# Nanobody substitutions against quinol monooxygenase YgiN

The target is the bacterial quinol monooxygenase YgiN.

Target sequence: MKFIKSAFTILALIFLTYSCGVQNKMKTTTPRDEMLIRISEIKIEEQYLEEYIKILKYEAEASVRLEPGVISIYPMFQKENPTEIRILEIYADNEAYKAHLETPHFKEYKSSTLNMVESLKLIDMEAIDGETMSKIFKKLE

Starting nanobody, numbered sequentially along the chain: DVQLVESGGGLVQPGGSLRLSCAASESTFSKKKMAWYRQGPGEQRELVAVIFAEGIPQYADSVKGRFTISRDNAKNMVYLLMSNLRPEDTAVYYCNRNENSPWGQGTQVTVSS

Modelled complex:
Amino acid sequence: MKFIKSAFTILALIFLTYSCGVQNKMKTTTPRDEMLIRISEIKIEEQYLEEYIKILKYEAEASVRLEPGVISIYPMFQKENPTEIRILEIYADNEAYKAHLETPHFKEYKSSTLNMVESLKLIDMEAIDGETMSKIFKKLE
Amino acid sequence: DVQLVESGGGLVQPGGSLRLSCAASESTFSKKKMAWYRQGPGEQRELVAVIFAEGIPQYADSVKGRFTISRDNAKNMVYLLMSNLRPEDTAVYYCNRNENSPWGQGTQVTVSS
Repeated sequence: MKFIKSAFTILALIFLTYSCGVQNKMKTTTPRDEMLIRISEIKIEEQYLEEYIKILKYEAEASVRLEPGVISIYPMFQKENPTEIRILEIYADNEAYKAHLETPHFKEYKSSTLNMVESLKLIDMEAIDGETMSKIFKKLE
Repeated sequence: DVQLVESGGGLVQPGGSLRLSCAASESTFSKKKMAWYRQGPGEQRELVAVIFAEGIPQYADSVKGRFTISRDNAKNMVYLLMSNLRPEDTAVYYCNRNENSPWGQGTQVTVSS
């Protein structure tokens, strides 16, 4: 009886890891309840706006291209107040976010823009409908 | 028209620590970005650390991991805790909102054996 329970426990652990691995490999999306979603509200000092946008464009492109765990870094500015930047940030999970902070392109962004930012607010967000959100970006393909 | 007074500088040995203070006038200052700058002998003034109104800090690469910026909004105070000081940290330290605002007198930090 105890040996059978021990064998089932080992098989269940192997089966669970196999099932989890197979499910993850068969899915093209990450679990939505683990996503970190954030709106960054950034005001840029006017004299640096043009330079800042160039740096931000490179950072966003590098992050999306090089980091599978960066689902979105989508920078925007207010049309009538271009120094008011908004970034929709979506990370697959907390570990993806931590990895992002250690990348060379993120570190270069932070060091290069340290003197350009007038204000910064990081606003944690929750998706109202996580399934629809993944479909929205696919329409751009 | 915000007045800023830096204090807490001094002579310290390499590896030592200092805490700088910045007192600001109350009236227009709360909820603004604050920063520490430094100017070494014959050098241009450089940004060392910033702290945003919501308390998010950012640091120059040269001081990251060694310096800590903080703020007390109730007292209109900004602090710079400097640890593991090196001779290259020798400078006059200034606090300010940004580089376009009037500068205070600063506080001298000298790191020497």

None of these binders has been made or tested, and all structures and binding effects are predictions.

## I56G, Y59F and N98R

What happens when I56G and Y59F in the binder's CDR2 are combined with N98R in CDR3? I56 rests against target L120 and L122, while Y59 only grazes target L114 and N98 grazes target E45.

The variant ranks lower than the starting design, which remains the parent, and its placement on the target is uncertain. Glycine has no side chain to cover the leucines, a plausible cost, though any of the substitutions could contribute.

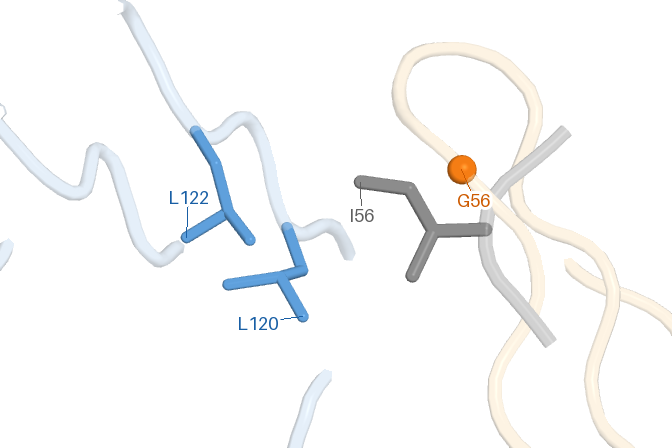
I56G beside target L120 and L122, with the old side chain gray, the new residue orange and target residues blue. In every panel, a dashed line is a polar contact in that particular model; the description keeps to bonds found in a majority of the models.

## I56V

Can valine, just one carbon smaller, stand in for binder I56 against target L120 and L122?

Predicted binding is weaker, and no reliable pose emerges. Because this substitution comes alone, the loss belongs to position 56. The leucines probably need the full reach of isoleucine.

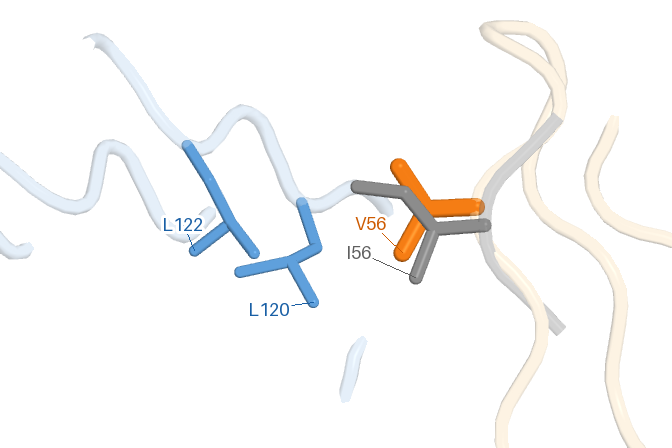
I56V with target L120 and L122.

## F52W and E54G

Binder F52 lies along the target stretch from V117 to L120, and E54 leans on target K121. How does CDR2 fare with a larger ring at 52 and no side chain at 54?

It fares poorly: the variant ranks far lower and cannot be placed with confidence. Tryptophan may be too bulky, or glycine may loosen the loop and give up the K121 contact. This pairing cannot separate the two.

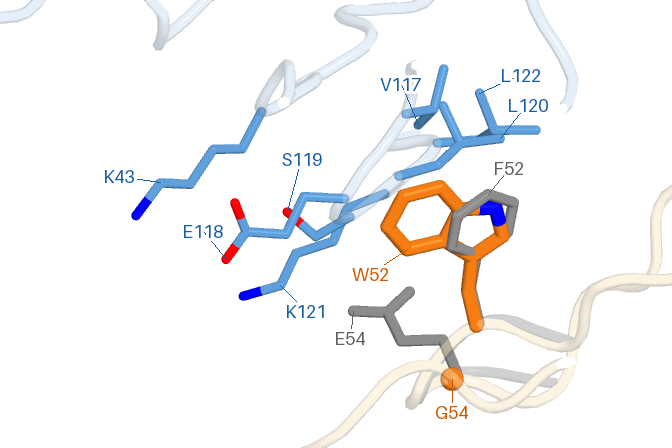
F52W and E54G laid onto the parent's pose, with target K43 and V117 through L122.

## K33Y and N98G

In CDR1, binder K33 forms a salt bridge with target E45 and a hydrogen bond to the backbone of target V117. What follows if it becomes tyrosine while N98, at the fringe of E45, becomes glycine?

Predicted binding is much weaker, with no trustworthy pose. An uncharged tyrosine cannot form the salt bridge, which is the likeliest explanation, although N98G may share the blame.

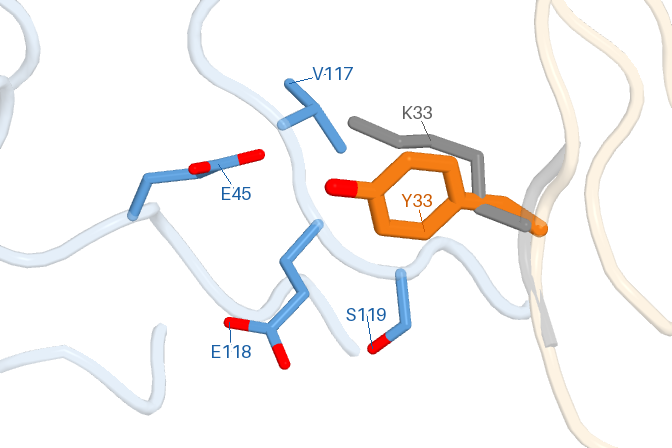
K33Y laid onto the parent's pose, with target E45, V117, E118 and S119.

## A53K

Binder A53, in CDR2, makes no lasting contact with the target. Is there room for a lysine here?

The variant ranks lower, and its position on the target is unresolved. The contacts do not explain why, though a long, charged side chain might disturb the loop that presents F52 and E54.

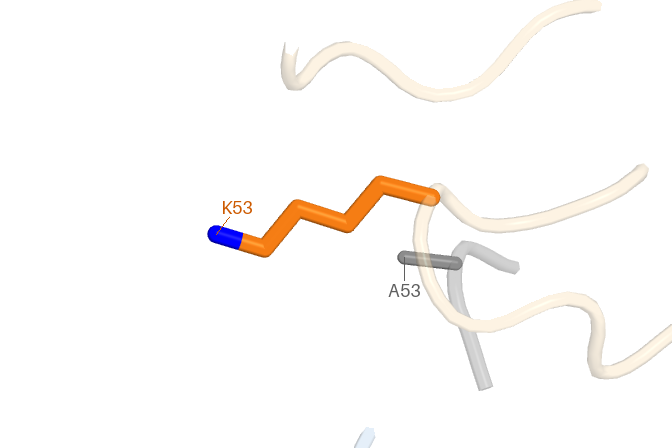
A53K, with no target residue close enough to be drawn.

## Q58G and Y59F

Binder Q58 rests on target K110, and its neighbor Y59 brushes target L114. What comes of removing the first side chain and the hydroxyl of the second?

Predicted binding is stronger, and this variant becomes the parent. G58 and F59 each touch L114 only lightly, and position 58 no longer leans on K110. No substantial new contact accounts for the gain. Glycine may relieve crowding or let the backbone settle, but the pair alone cannot show which substitution matters.

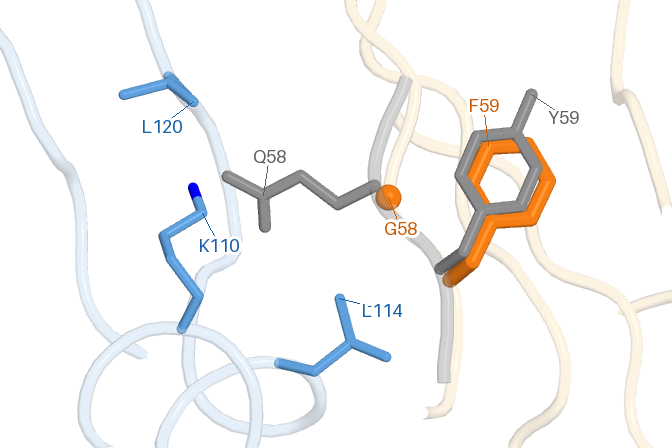
Q58G and Y59F with target K110, L114 and L120.

## F52V and E54Y

Suppose the binder's aromatic ring moves from position 52 to 54. Can valine take over from F52 along target V117 to L120, with tyrosine replacing E54 beside target K121?

The variant falls far below the parent in rank and has no dependable pose. Valine is probably too short to cover the stretch that phenylalanine spans, and tyrosine at 54 may bring problems of its own.

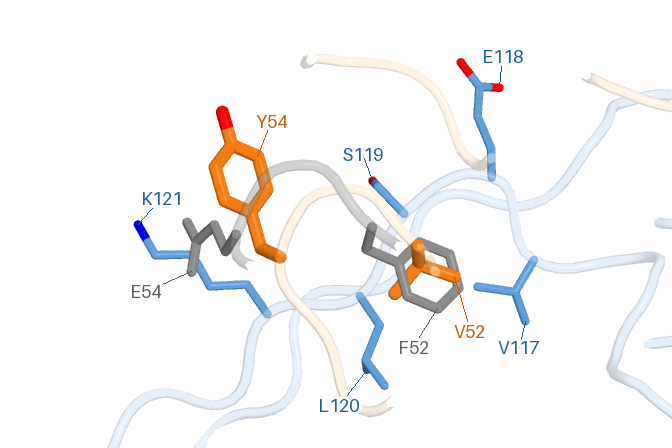
F52V and E54Y with target V117 through K121.

## F52D, I56T and F59Y

What if the binder's CDR2 turns more polar? These substitutions replace F52 along target V117 to L120, I56 against target L120 and L122, and F59 at the edge of target L114.

Predicted binding is weaker, and the nanobody shifts. D52 forms a salt bridge with target K110 and touches L114, T56 lies against both, and Y59 loses contact. Binder K32 pairs with target E118, while binder K31 makes a backbone hydrogen bond with target L120 but sits near the like charge of target K121.

Meanwhile, binder K33 loses its bond to target V117, binder L47 leaves target L114, and binder E54 leaves target K121. The new polar contacts apparently fail to repay the loss of the original fit.

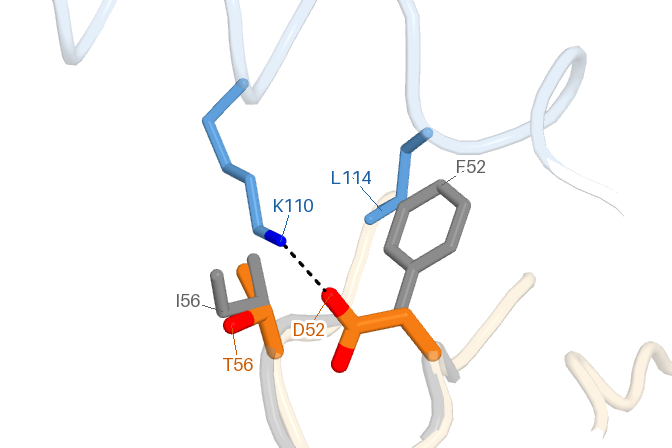
F52D and I56T with target K110 and L114, the parent laid onto the new pose.

## F52Y, E54S and E99S

Binder F52 covers target V117 to L120, E54 meets target K121, and E99 in CDR3 skims target Y48. What is the effect of adding a hydroxyl to the ring and turning both glutamates into serine?

This variant ranks higher and takes over as the parent. Y52 keeps the same contacts, while S54 stays against K121 and adds a hydrogen bond to the backbone of target L120. Binder I56 now reaches K121 too, and S99 has no persistent contact.

A short hydroxyl side chain suits the exposed backbone of a strand, so the new bond is an attractive explanation. Still, none of the three substitutions is tested alone.

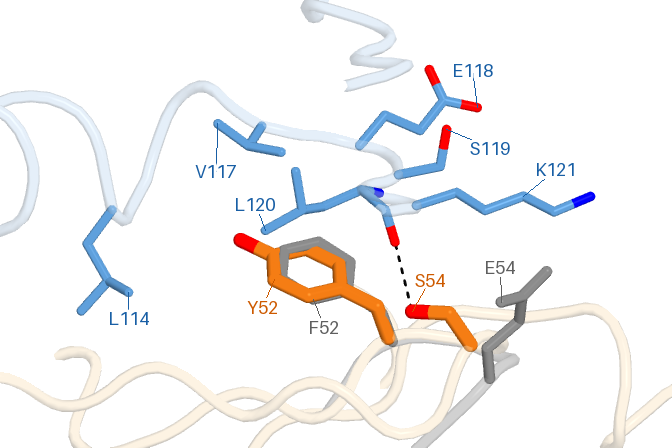
F52Y and E54S with target L114 and V117 through K121.

## Y52N and F59L

Does the binder need rings at these positions? Asparagine replaces Y52 along target V117 to L120, and leucine replaces F59, which just reaches target L114.

Predicted binding is far weaker, and the pose becomes uncertain. A small amide probably cannot supply the broad surface of phenylalanine or tyrosine at 52, though F59L may add to the loss.

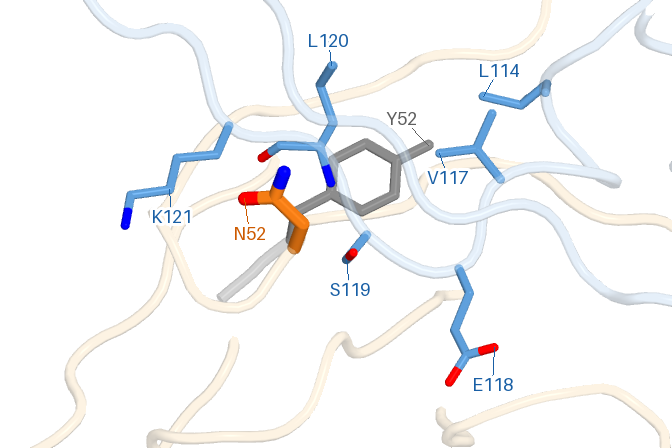
Y52N laid onto the parent's pose, with target L114 and V117 through K121.

## S101A

Binder S101, in CDR3, has no regular partner on the target. Does its hydroxyl matter?

The rank is essentially unchanged, and the parent is kept. A101 also stays clear of the target, as fits a small change away from the interface.

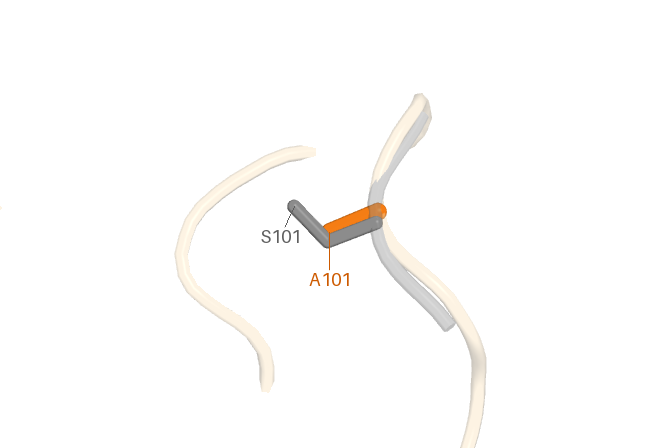
S101A, with no target residue near enough to appear.

## F59Y

What does restoring tyrosine do at binder position 59, where phenylalanine lightly touches target L114?

Predicted binding is about the same, so F59 stays. Y59 makes the same light touch, although binder V50 loses its contact with L114. Since either ring serves, Q58G looks the likelier source of the earlier gain, with the caveat that the parent has changed since then.

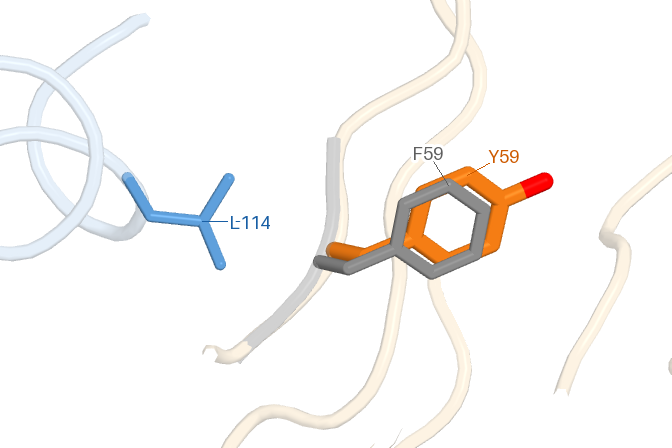
F59Y with target L114.

## F59V

Would a small, branched side chain do as well as binder F59 at the margin of target L114?

Here the variant ranks lower. V59 still grazes L114, so the contacts offer no explanation. An aromatic ring may help support the nanobody's own structure, which would fit the tolerance for both phenylalanine and tyrosine.

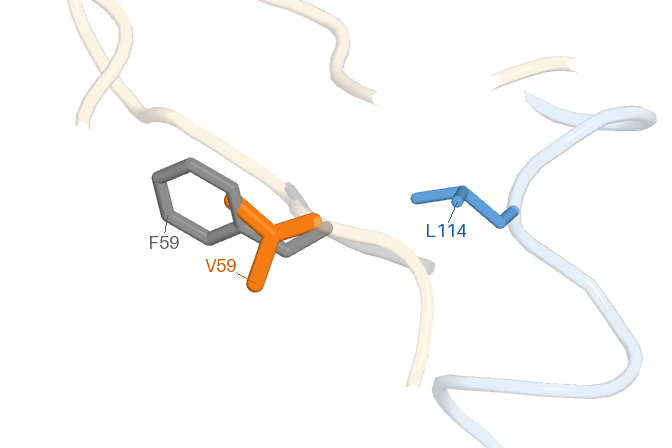
F59V with target L114.

## K32N

Binder K32 sits beside K33 in CDR1 but has no consistent contact with the target. What does a neutral asparagine do in its place?

Predicted binding is stronger, and the variant is adopted as the parent. N32 does not engage the target either, so the gain has no visible source at the interface. An effect on the loop's shape or charge is possible.

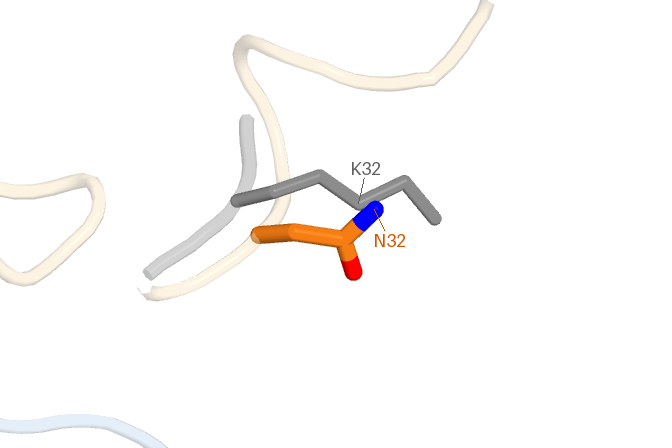
K32N, with no target residue within drawing range.

## K33R, N98Q and N100F

Can arginine replace binder K33, the partner of target E45 and the V117 backbone, while CDR3 changes too? There, N98 brushes target E45 and N100 brushes target Q47.

The variant ranks much lower, and the parent stands. R33 keeps both the salt bridge and the hydrogen bond, Q98 grazes target E118, and F100 finds no stable partner. These contacts do not account for so large a drop. Arginine may fit less well, or the CDR3 substitutions may unsettle their loop.

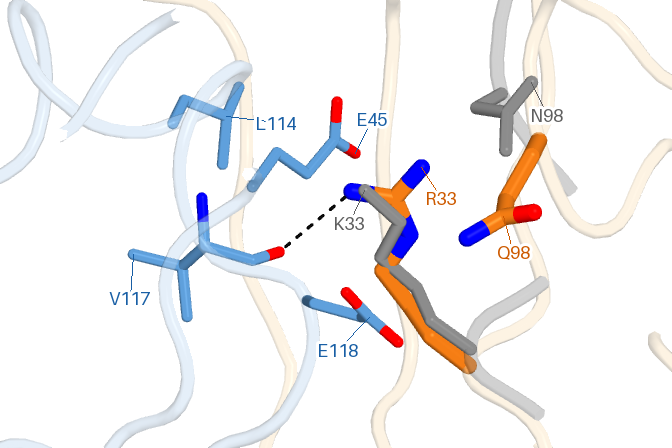
K33R and N98Q with target E45, L114, V117 and E118.

## What the target wants from a binder

The best design is the K32N variant, which also carries F52Y, E54S, Q58G, Y59F and E99S. It ranks far higher than the starting design, and its interface is predicted with confidence.

Final sequence: DVQLVESGGGLVQPGGSLRLSCAASESTFSKNKMAWYRQGPGEQRELVAVIYASGIPGFADSVKGRFTISRDNAKNMVYLLMSNLRPEDTAVYYCNRNSNSPWGQGTQVTVSS

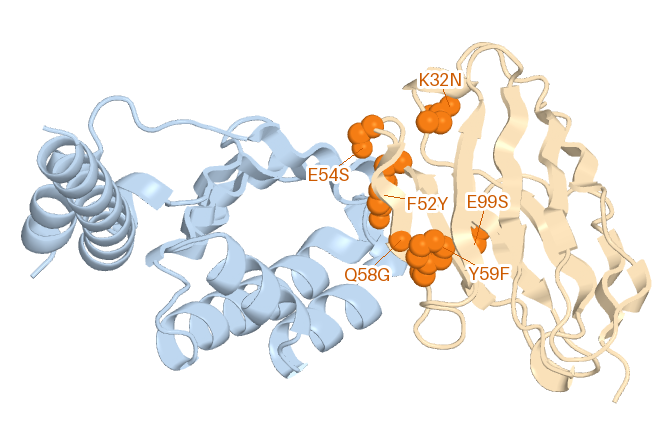
The final complex, with the target pale blue, the binder pale orange and side chains that differ from the start as orange spheres.

The predictions favor a binder whose CDR2 lies along target V117 to L122. That means phenylalanine or tyrosine at 52 and isoleucine at 56, with serine at 54 able to bond to the target's L120 backbone. Binder K33 supplies a positive charge for target E45 and a hydrogen bond to the V117 backbone. The binder's hydrophobic L47 and V50 cover target L114, with L47 also meeting N115, though neither is varied here.

Around this core, the predictions favor asparagine at binder position 32, an aromatic ring at 59 and probably glycine at 58. They argue against valine at 56 or 59 and lysine at 53. Tryptophan or small residues at 52, and replacements for K33 or N98, also look risky, although these appear only alongside other substitutions.